# Reading an antibody interface with a DUF427 protein

The starting design was an antibody Fv, with a heavy chain (HC) and a light chain (LC), set against a DUF427 domain-containing protein from Aureimonas. All structures and binding effects described here were computed, and none was measured.

Target: MPDTLEHLTISEVPGNLTVRHHDAVLASSERALKVTGEREGAAYYLPRADVYTEHMSPLGPGNLPDGRRVTFLTITASGGGLENAAWEVADDTEGPLSGHIGFDPGLVGLTGL

Starting design: VH: QVQLVQSGAEVKKPGSSVKVSCKASGGKLKLYFISWVRQAPGQGLEWMGWIFALDRRTNYAQKFQGRVIITADESSNTAYMELNSLKSEDTAVYYCAKLGTKYEIGGIEETESGLAIWGQGTMVTVSS VL: DIVLTQTPLSLPVSLGDQASISCRSSQSVLSSDGNTYLHWYLQKPGQSPKLLIYKVSNRASGVPDRFSGSGSGTDFTLKISRVEAEDLGVYFCSQKTPGLQSTFGAGTKLELK

Modelled complex:
Amino acid sequence: MPDTLEHLTISEVPGNLTVRHHDAVLASSERALKVTGEREGAAYYLPRADVYTEHMSPLGPGNLPDGRRVTFLTITASGGGLENAAWEVADDTEGPLSGHIGFDPGLVGLTGL
Amino acid sequence: QVQLVQSGAEVKKPGSSVKVSCKASGGKLKLYFISWVRQAPGQGLEWMGWIFALDRRTNYAQKFQGRVIITADESSNTAYMELNSLKSEDTAVYYCAKLGTKYEIGGIEETESGLAIWGQGTMVTVSS
Amino acid sequence: DIVLTQTPLSLPVSLGDQASISCRSSQSVLSSDGNTYLHWYLQKPGQSPKLLIYKVSNRASGVPDRFSGSGSGTDFTLKISRVEAEDLGVYFCSQKTPGLQSTFGAGTKLELK
Repeated sequence: MPDTLEHLTISEVPGNLTVRHHDAVLASSERALKVTGEREGAAYYLPRADVYTEHMSPLGPGNLPDGRRVTFLTITASGGGLENAAWEVADDTEGPLSGHIGFDPGLVGLTGL
Repeated sequence: QVQLVQSGAEVKKPGSSVKVSCKASGGKLKLYFISWVRQAPGQGLEWMGWIFALDRRTNYAQKFQGRVIITADESSNTAYMELNSLKSEDTAVYYCAKLGTKYEIGGIEETESGLAIWGQGTMVTVSS
Repeated sequence: DIVLTQTPLSLPVSLGDQASISCRSSQSVLSSDGNTYLHWYLQKPGQSPKLLIYKVSNRASGVPDRFSGSGSGTDFTLKISRVEAEDLGVYFCSQKTPGLQSTFGAGTKLELK
């Protein structure tokens, strides 16, 4: 049996967080959440309503490193083709990340941290 | 540890409204899903709705749509449930309950799912 | 709306008996994240409900191992291997999927013969 439990730590990101790929703004939110424990380093989650989803298309279902099932997104802005840098947590899940889009800070640009 | 403390019992006339409060301690209420569940005397549990104040989402059971308003106040760390146009059939104990998660939120570790923490209940009696 | 149907509504037992309570959903309660948010609660007279089992089969903190939950799809079962006096009360199943609606079954009263 595993001798380590994965525990996600969720905290508020004060102020506005803007997500970019090259020159395209993908999202802007004053209600972003910082999440640690699901991967090496942090991921940042923004409410779907604050994300410009016209710059994204569903890639398909997959698992985050912590085992949570999500829908991975392809970022199509600015020449497109950036895969797996964002993922959607369905709004029929339980918990604070329900209805959010997560972003990998190593693959997208963040302003406001 | 998170606790939910509700306002005291109320007696109301038909046609009036009631607003029940649910104060959280040991954590920030805006980070929680707070559900409202009622139980008429001798009856089962009836889900009324939930609020997730962080992203300002609410959801109401169809039976209560148009009569129930669930709100939260960040500064007082309190959720509210208001039920309008009261009828005698609305006589019940009203509970608030917090959805558990497997997240550490604001330094509090959560290990369970479902409605893990319940308020003590608030009796609302609707009579003439 | 999803309807949860519990059977039986009343379950008379003797102490030491095995008890089995059914919860049947009118539609699948499987979330898009692969979890089934089907929970069980016990309410003793004059008390708030207490979480007993979460996500079908996981015991809440402090719940004895004589309680077990099982099921999938639309059919779920709560079993008590040896009923004790403190187990008497009303058992409710509940769900939260899809559309983030939540419902309870009508309850099963576990009582002495």

Residues are numbered sequentially along each chain. In the starting model, CDR-H3 ran along the target's 8–10 segment, making backbone hydrogen bonds through HC E104. CDR-H1 and CDR-H2 reached target E12, L33 and G95–S98, while CDR-L1 met the acidic loop at target D92–E94. Each mutant was built on the best design so far, called the reference, and compared with it.

## CDR-H3 and the target's edge

HC Y103Q with LC L100P was predicted to weaken binding. HC Y103 had rested against target L8, I10 and P96, a nonpolar patch that glutamine would probably cover less well. LC L100 had only grazed the target. The mutant could not be placed reliably, and either mutation may have contributed.

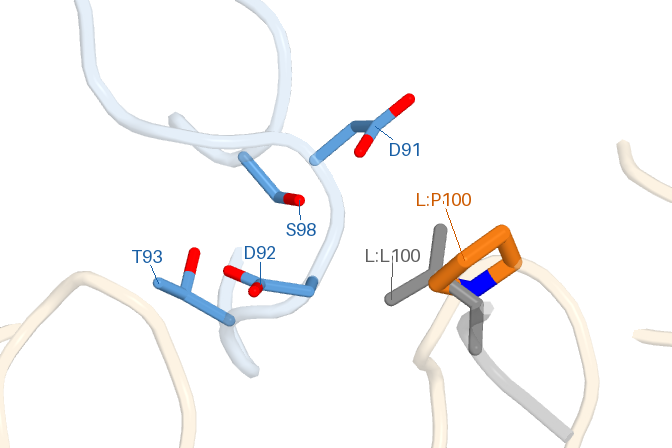
LC L100P near target D91, D92, T93 and S98, with the old side chain in gray, the new one in orange and target residues in blue. Dashes in these pictures mark polar contacts in a single prediction; a bond that most other predictions lack is treated as absent in the text.

HC F33M/G106E was expected to be a stronger binder and became the reference. Where glycine had skimmed target I10, HC E106 made a backbone hydrogen bond to it, lay against S11 and bonded to the backbone of E12. These gains may have outweighed having two glutamates close together. HC M33 kept the contact with target G95 and added E94, so the credit could not be divided.

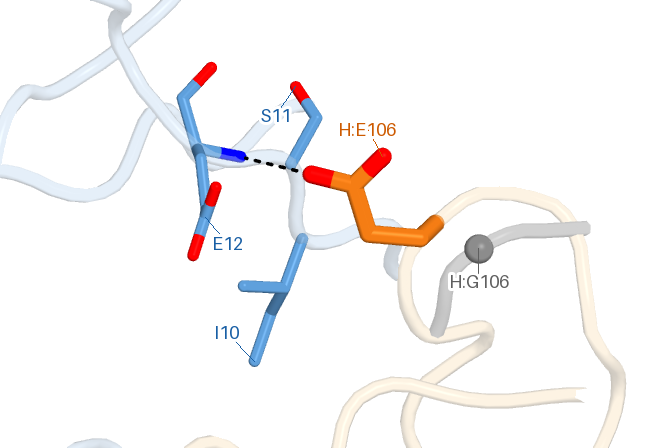
HC G106E beside target I10, S11 and E12.

## CDR-H2 and its neighbors

Binding was predicted to weaken sharply with HC L54E/T101Q. HC L54 had leaned on target R31 and L33, while HC T101 only brushed G95 and P96. Glutamate might seem a good partner for the arginine, but it would put charge against a leucine. No dependable pose emerged to test that reading.

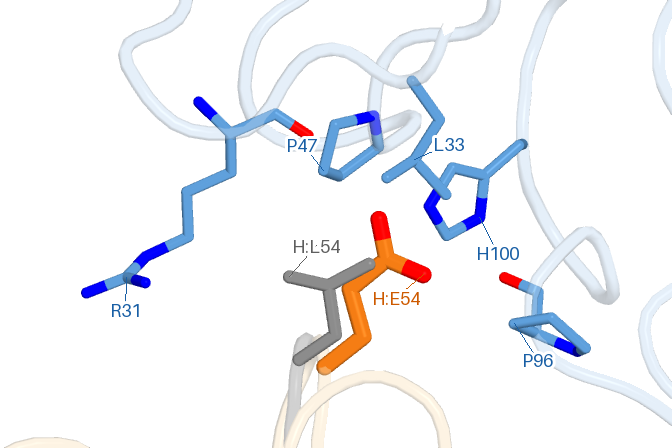
HC L54E overlaid on the earlier pose, near target R31, L33, P47, P96 and H100.

HC L54D/L99H was expected to be a much weaker binder, and its placement was also uncertain. It swapped the leucine beside target L33 for an acid and the leucine against target E94 for a polar ring. Lost nonpolar contact at either site could have been responsible.

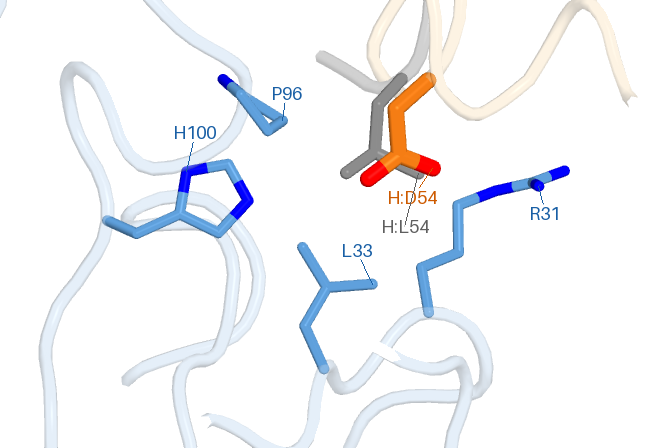
HC L54D overlaid on the earlier pose, near target R31, L33, P96 and H100.

For HC L31N/R57P, the prediction was far weaker binding, with no trustworthy pose. HC L31 had touched target E12, and HC R57 had hydrogen-bonded to the backbone of target S98. Proline cannot donate such a bond and may also have distorted the loop.

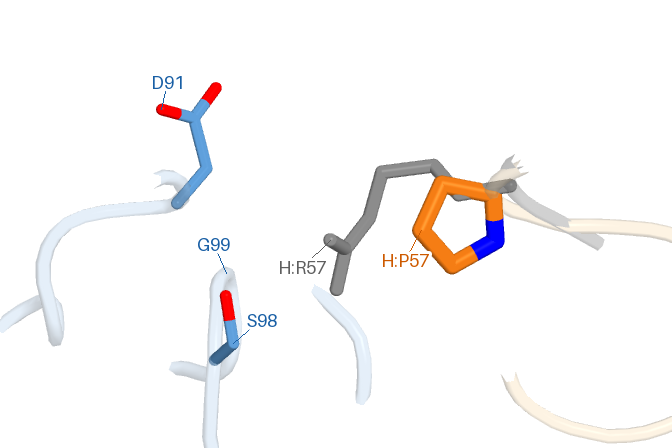
HC R57P overlaid on the earlier pose, near target D91, S98 and G99.

HC D55S/L99T/S113G was predicted to weaken binding greatly. HC L99 and S113 had held target E94 by packing and a hydrogen bond, while HC D55 lightly touched H100. None of the smaller replacements kept a consistent contact. The pose shifted, and HC R57 lost its bond to target S98.

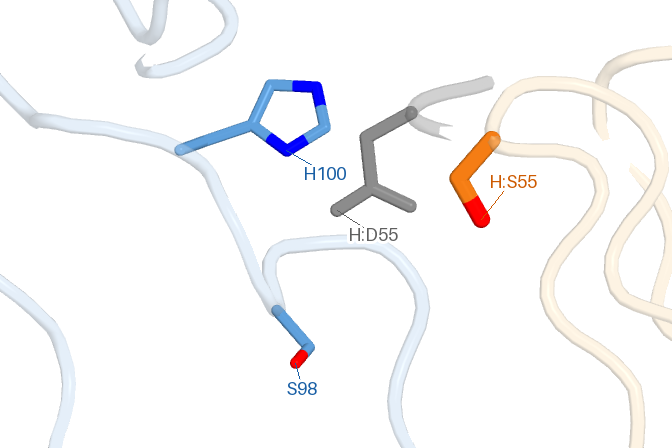
HC D55S near target S98 and H100.

## Around target E94 and P96

HC R57W/Y103A with LC Y37G was expected to be a far weaker binder. In the reference, HC Y103 covered target L8, I10, P96 and L97 and hydrogen-bonded to R68, LC Y37 lay against E94, and HC R57 bonded to S98. Removing both rings probably left gaps, but the mutant had no credible pose to inspect.

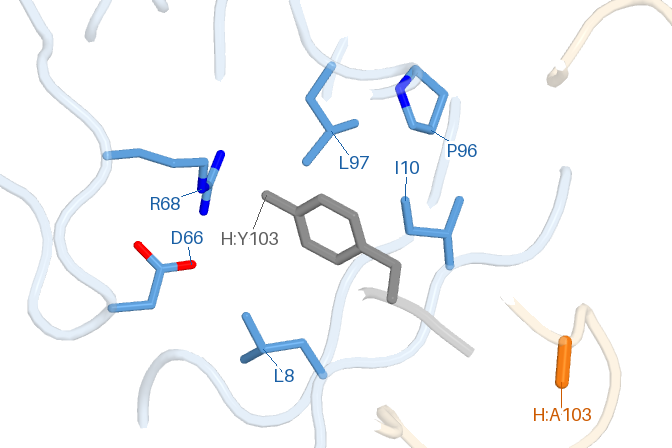
HC Y103A overlaid on the earlier pose, near target L8, I10, D66, R68, P96 and L97.

HC L99M with LC S31G/K96R left predicted binding about the same, and the reference stayed. Methionine preserved the packing against target E94. Arginine kept the lysine's salt bridge to E94 and added a bond to the backbone of target D92. LC position 31 had no lasting contact before or after.

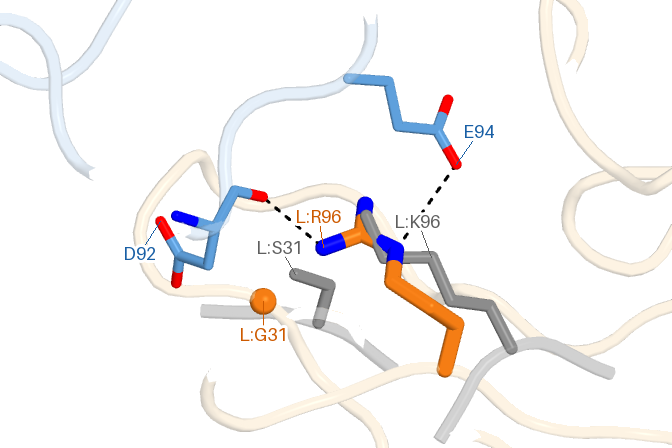
LC K96R and S31G beside target D92 and E94.

HC M33F/L99M/E104K was predicted to strengthen binding and was carried forward. The restored HC F33 met target G95 and S98, and HC M99 stayed against E94. HC K104 lost the glutamate's contacts with target H7 but kept the backbone bonds to L8 and I10, which need no particular side chain. CDR-L1 also gained hydrogen bonds to target D92 and T93. Lysine may have suited this acidic target better, though its effect was not isolated.

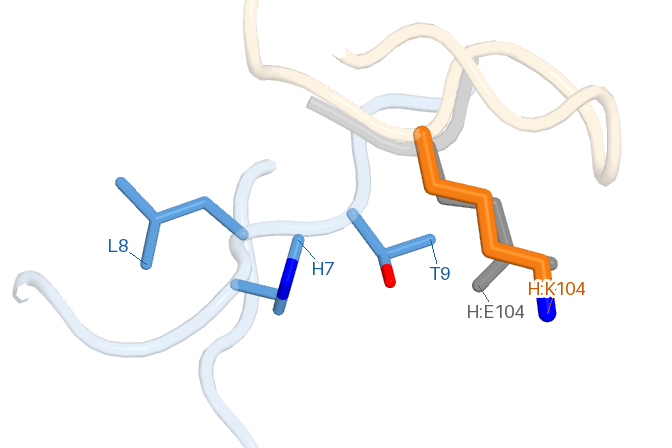
HC E104K alongside target H7, L8 and T9.

On its own, LC K96R was expected to make a much weaker binder. The salt bridge to target E94 survived, but the packing against it did not. The pose moved, and HC L31, F33 and D55 lost contacts. Since the earlier mutant had tolerated this arginine, its fit probably depended on the surrounding residues.

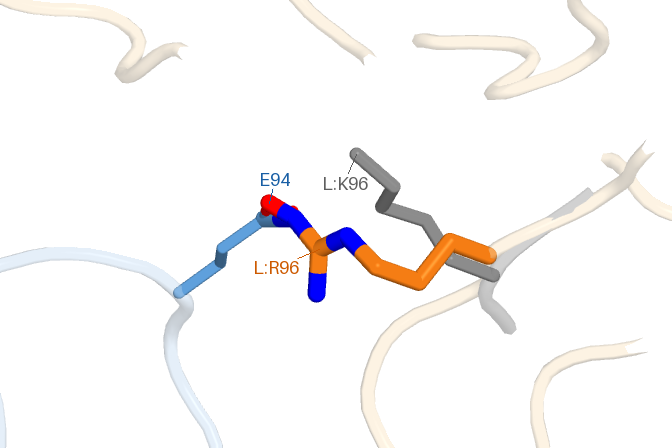
LC K96R at target E94, with the old binder overlaid on the new pose.

Much weaker binding was predicted for HC T101F with LC N58K. The phenylalanine extended the threonine's contact with target P96 to G95, and LC K58, previously a marginal position, formed a salt bridge with target D3. However, HC Y103 lost target L8 and L97. The new contacts may have come at the cost of the tyrosine's seating.

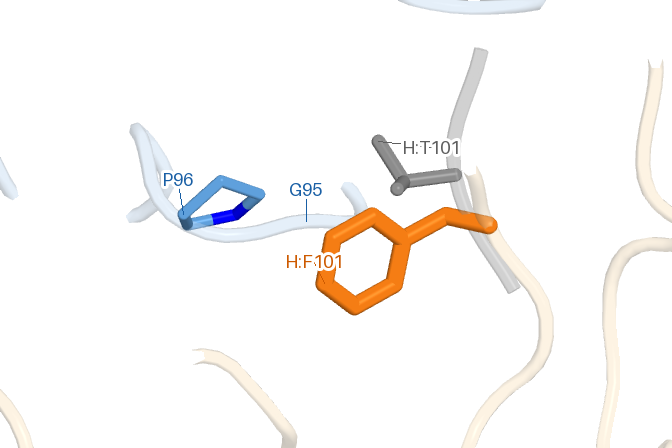
HC T101F against target G95 and P96.

## CDR-L1 and the acidic loop

HC L54I with LC D33Y/Y37D was predicted to weaken binding. HC I54 stayed with target R31 but lost L33, and LC Y33 gave up the aspartate's hydrogen bond to target T93. At LC 37, a ring that had rested against target E94 and bonded to its backbone became an acid, which likely repelled it.

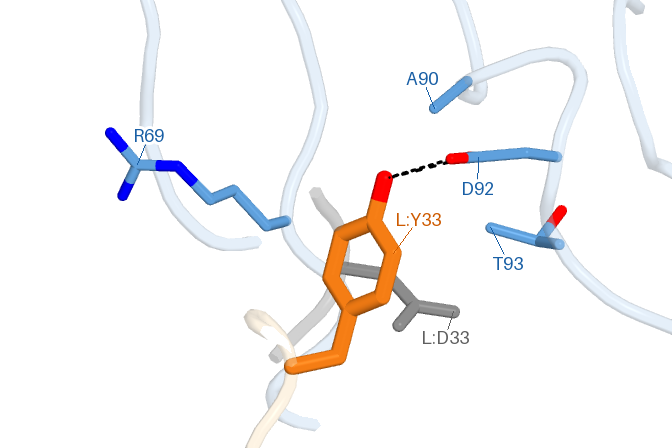
LC D33Y near target R69, A90, D92 and T93.

HC F33Q with LC Y37N was expected to be a far weaker binder. The aromatic rings had covered target G95, S98 and E94, whereas the smaller amides hardly reached the loop. HC F52 also slipped off target P96. Hydrogen-bonding ability apparently did not compensate for the lost surface.

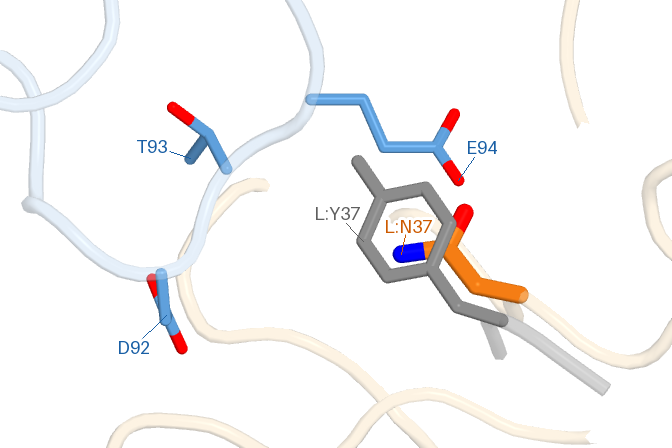
LC Y37N near target D92, T93 and E94.

The single mutation LC Y37W was predicted to weaken binding. Tryptophan still lay against target E94 but lacked the tyrosine's bond to its backbone. LC S31 also lost its bonds to target D92. This suggested that tyrosine's hydroxyl and size both mattered, beyond simply being aromatic.

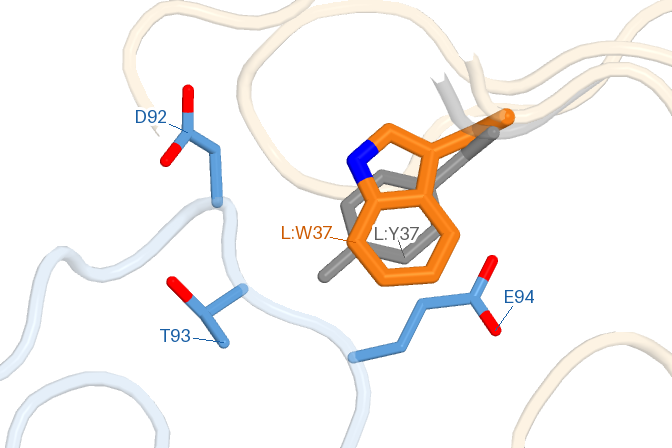
LC Y37W beside target D92, T93 and E94.

Predicted binding weakened markedly with HC F33M/E109S and LC S31D. HC M33 lost the ring's hold on target G95 and S98, and HC 109 lost a faint contact with H7. LC D31 bonded to target T93 instead of D92, perhaps pushed away by like charge. Methionine at HC 33 had appeared in an earlier improvement, so it could not simply be blamed.

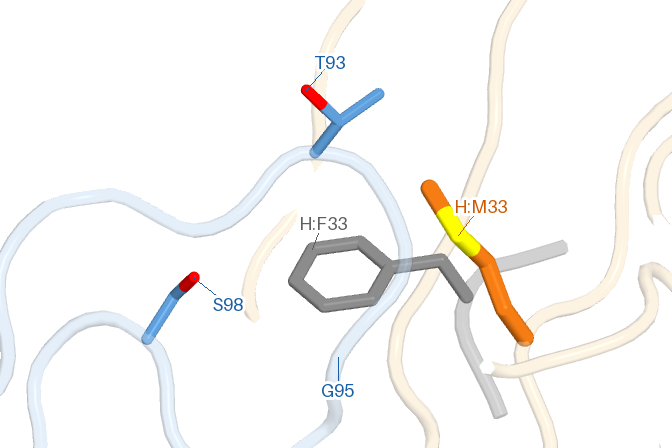
HC F33M near target T93, G95 and S98.

## CDR-L3 and the two tyrosines

LC Q101R was expected to be a stronger binder and became the reference. Neither side chain made a persistent contact with the target, so the contacts did not explain the gain. Long-range attraction to the acidic target was one possibility.

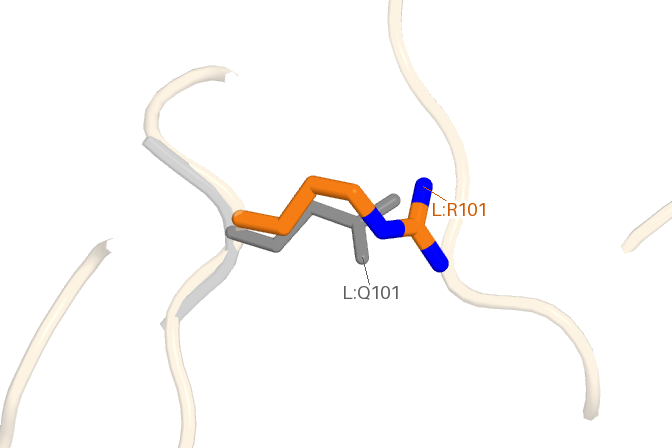
LC Q101R, with no target residue close enough to be drawn.

HC Y103D with LC Y37R was predicted to weaken binding severely, and no reliable pose was found. HC Y103 had covered target L5, L8, I10, P96 and L97, an unlikely home for aspartate. Arginine at LC 37 offered a charge complementary to target E94, but removed the ring that had fitted against it.

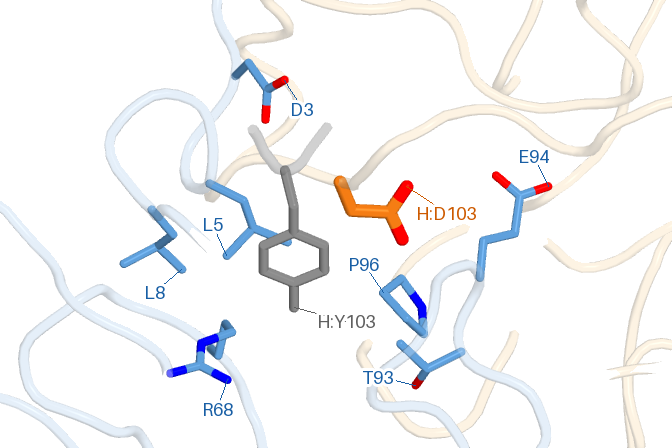
HC Y103D overlaid on the earlier pose, near target D3, L5, L8, R68, T93, E94 and P96.

## What this target wants

The best design carried HC L99M/E104K/G106E and LC Q101R. It had a confidently modelled interface and was expected to be a far stronger binder than the start.

Final design: VH: QVQLVQSGAEVKKPGSSVKVSCKASGGKLKLYFISWVRQAPGQGLEWMGWIFALDRRTNYAQKFQGRVIITADESSNTAYMELNSLKSEDTAVYYCAKMGTKYKIEGIEETESGLAIWGQGTMVTVSS VL: DIVLTQTPLSLPVSLGDQASISCRSSQSVLSSDGNTYLHWYLQKPGQSPKLLIYKVSNRASGVPDRFSGSGSGTDFTLKISRVEAEDLGVYFCSQKTPGLRSTFGAGTKLELK

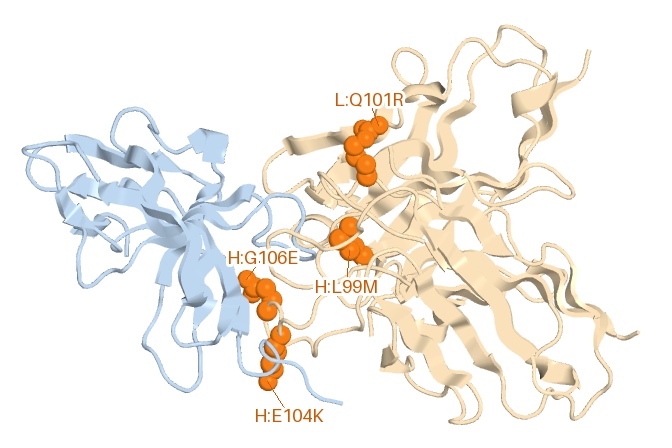
The final complex, with the target in pale blue, the binder in pale orange and side chains that differ from the start as orange spheres.

The predictions favored a CDR-H3 that paired its backbone with target L8 and I10, with lysine at HC 104 and glutamate at HC 106. They favored tyrosine at HC 103 over the patch around target P96, phenylalanine at HC 33 in the final setting, leucine at HC 54 beside target L33, and arginine at HC 57 reaching S98. Most of these preferences were inferred from combined mutations.

Target E94 was best surrounded by LC Y37, LC K96, HC S113 and methionine or leucine at HC 99, while LC S31, S32 and D33 bonded to target D92 and T93. Single mutations supported tyrosine at LC 37, lysine at LC 96 and arginine at LC 101, although that arginine had no steady contact.

The predictions argued against putting acids on the nonpolar patches or beside the acidic loop, replacing either tyrosine, and adding bulk that disturbed established contacts.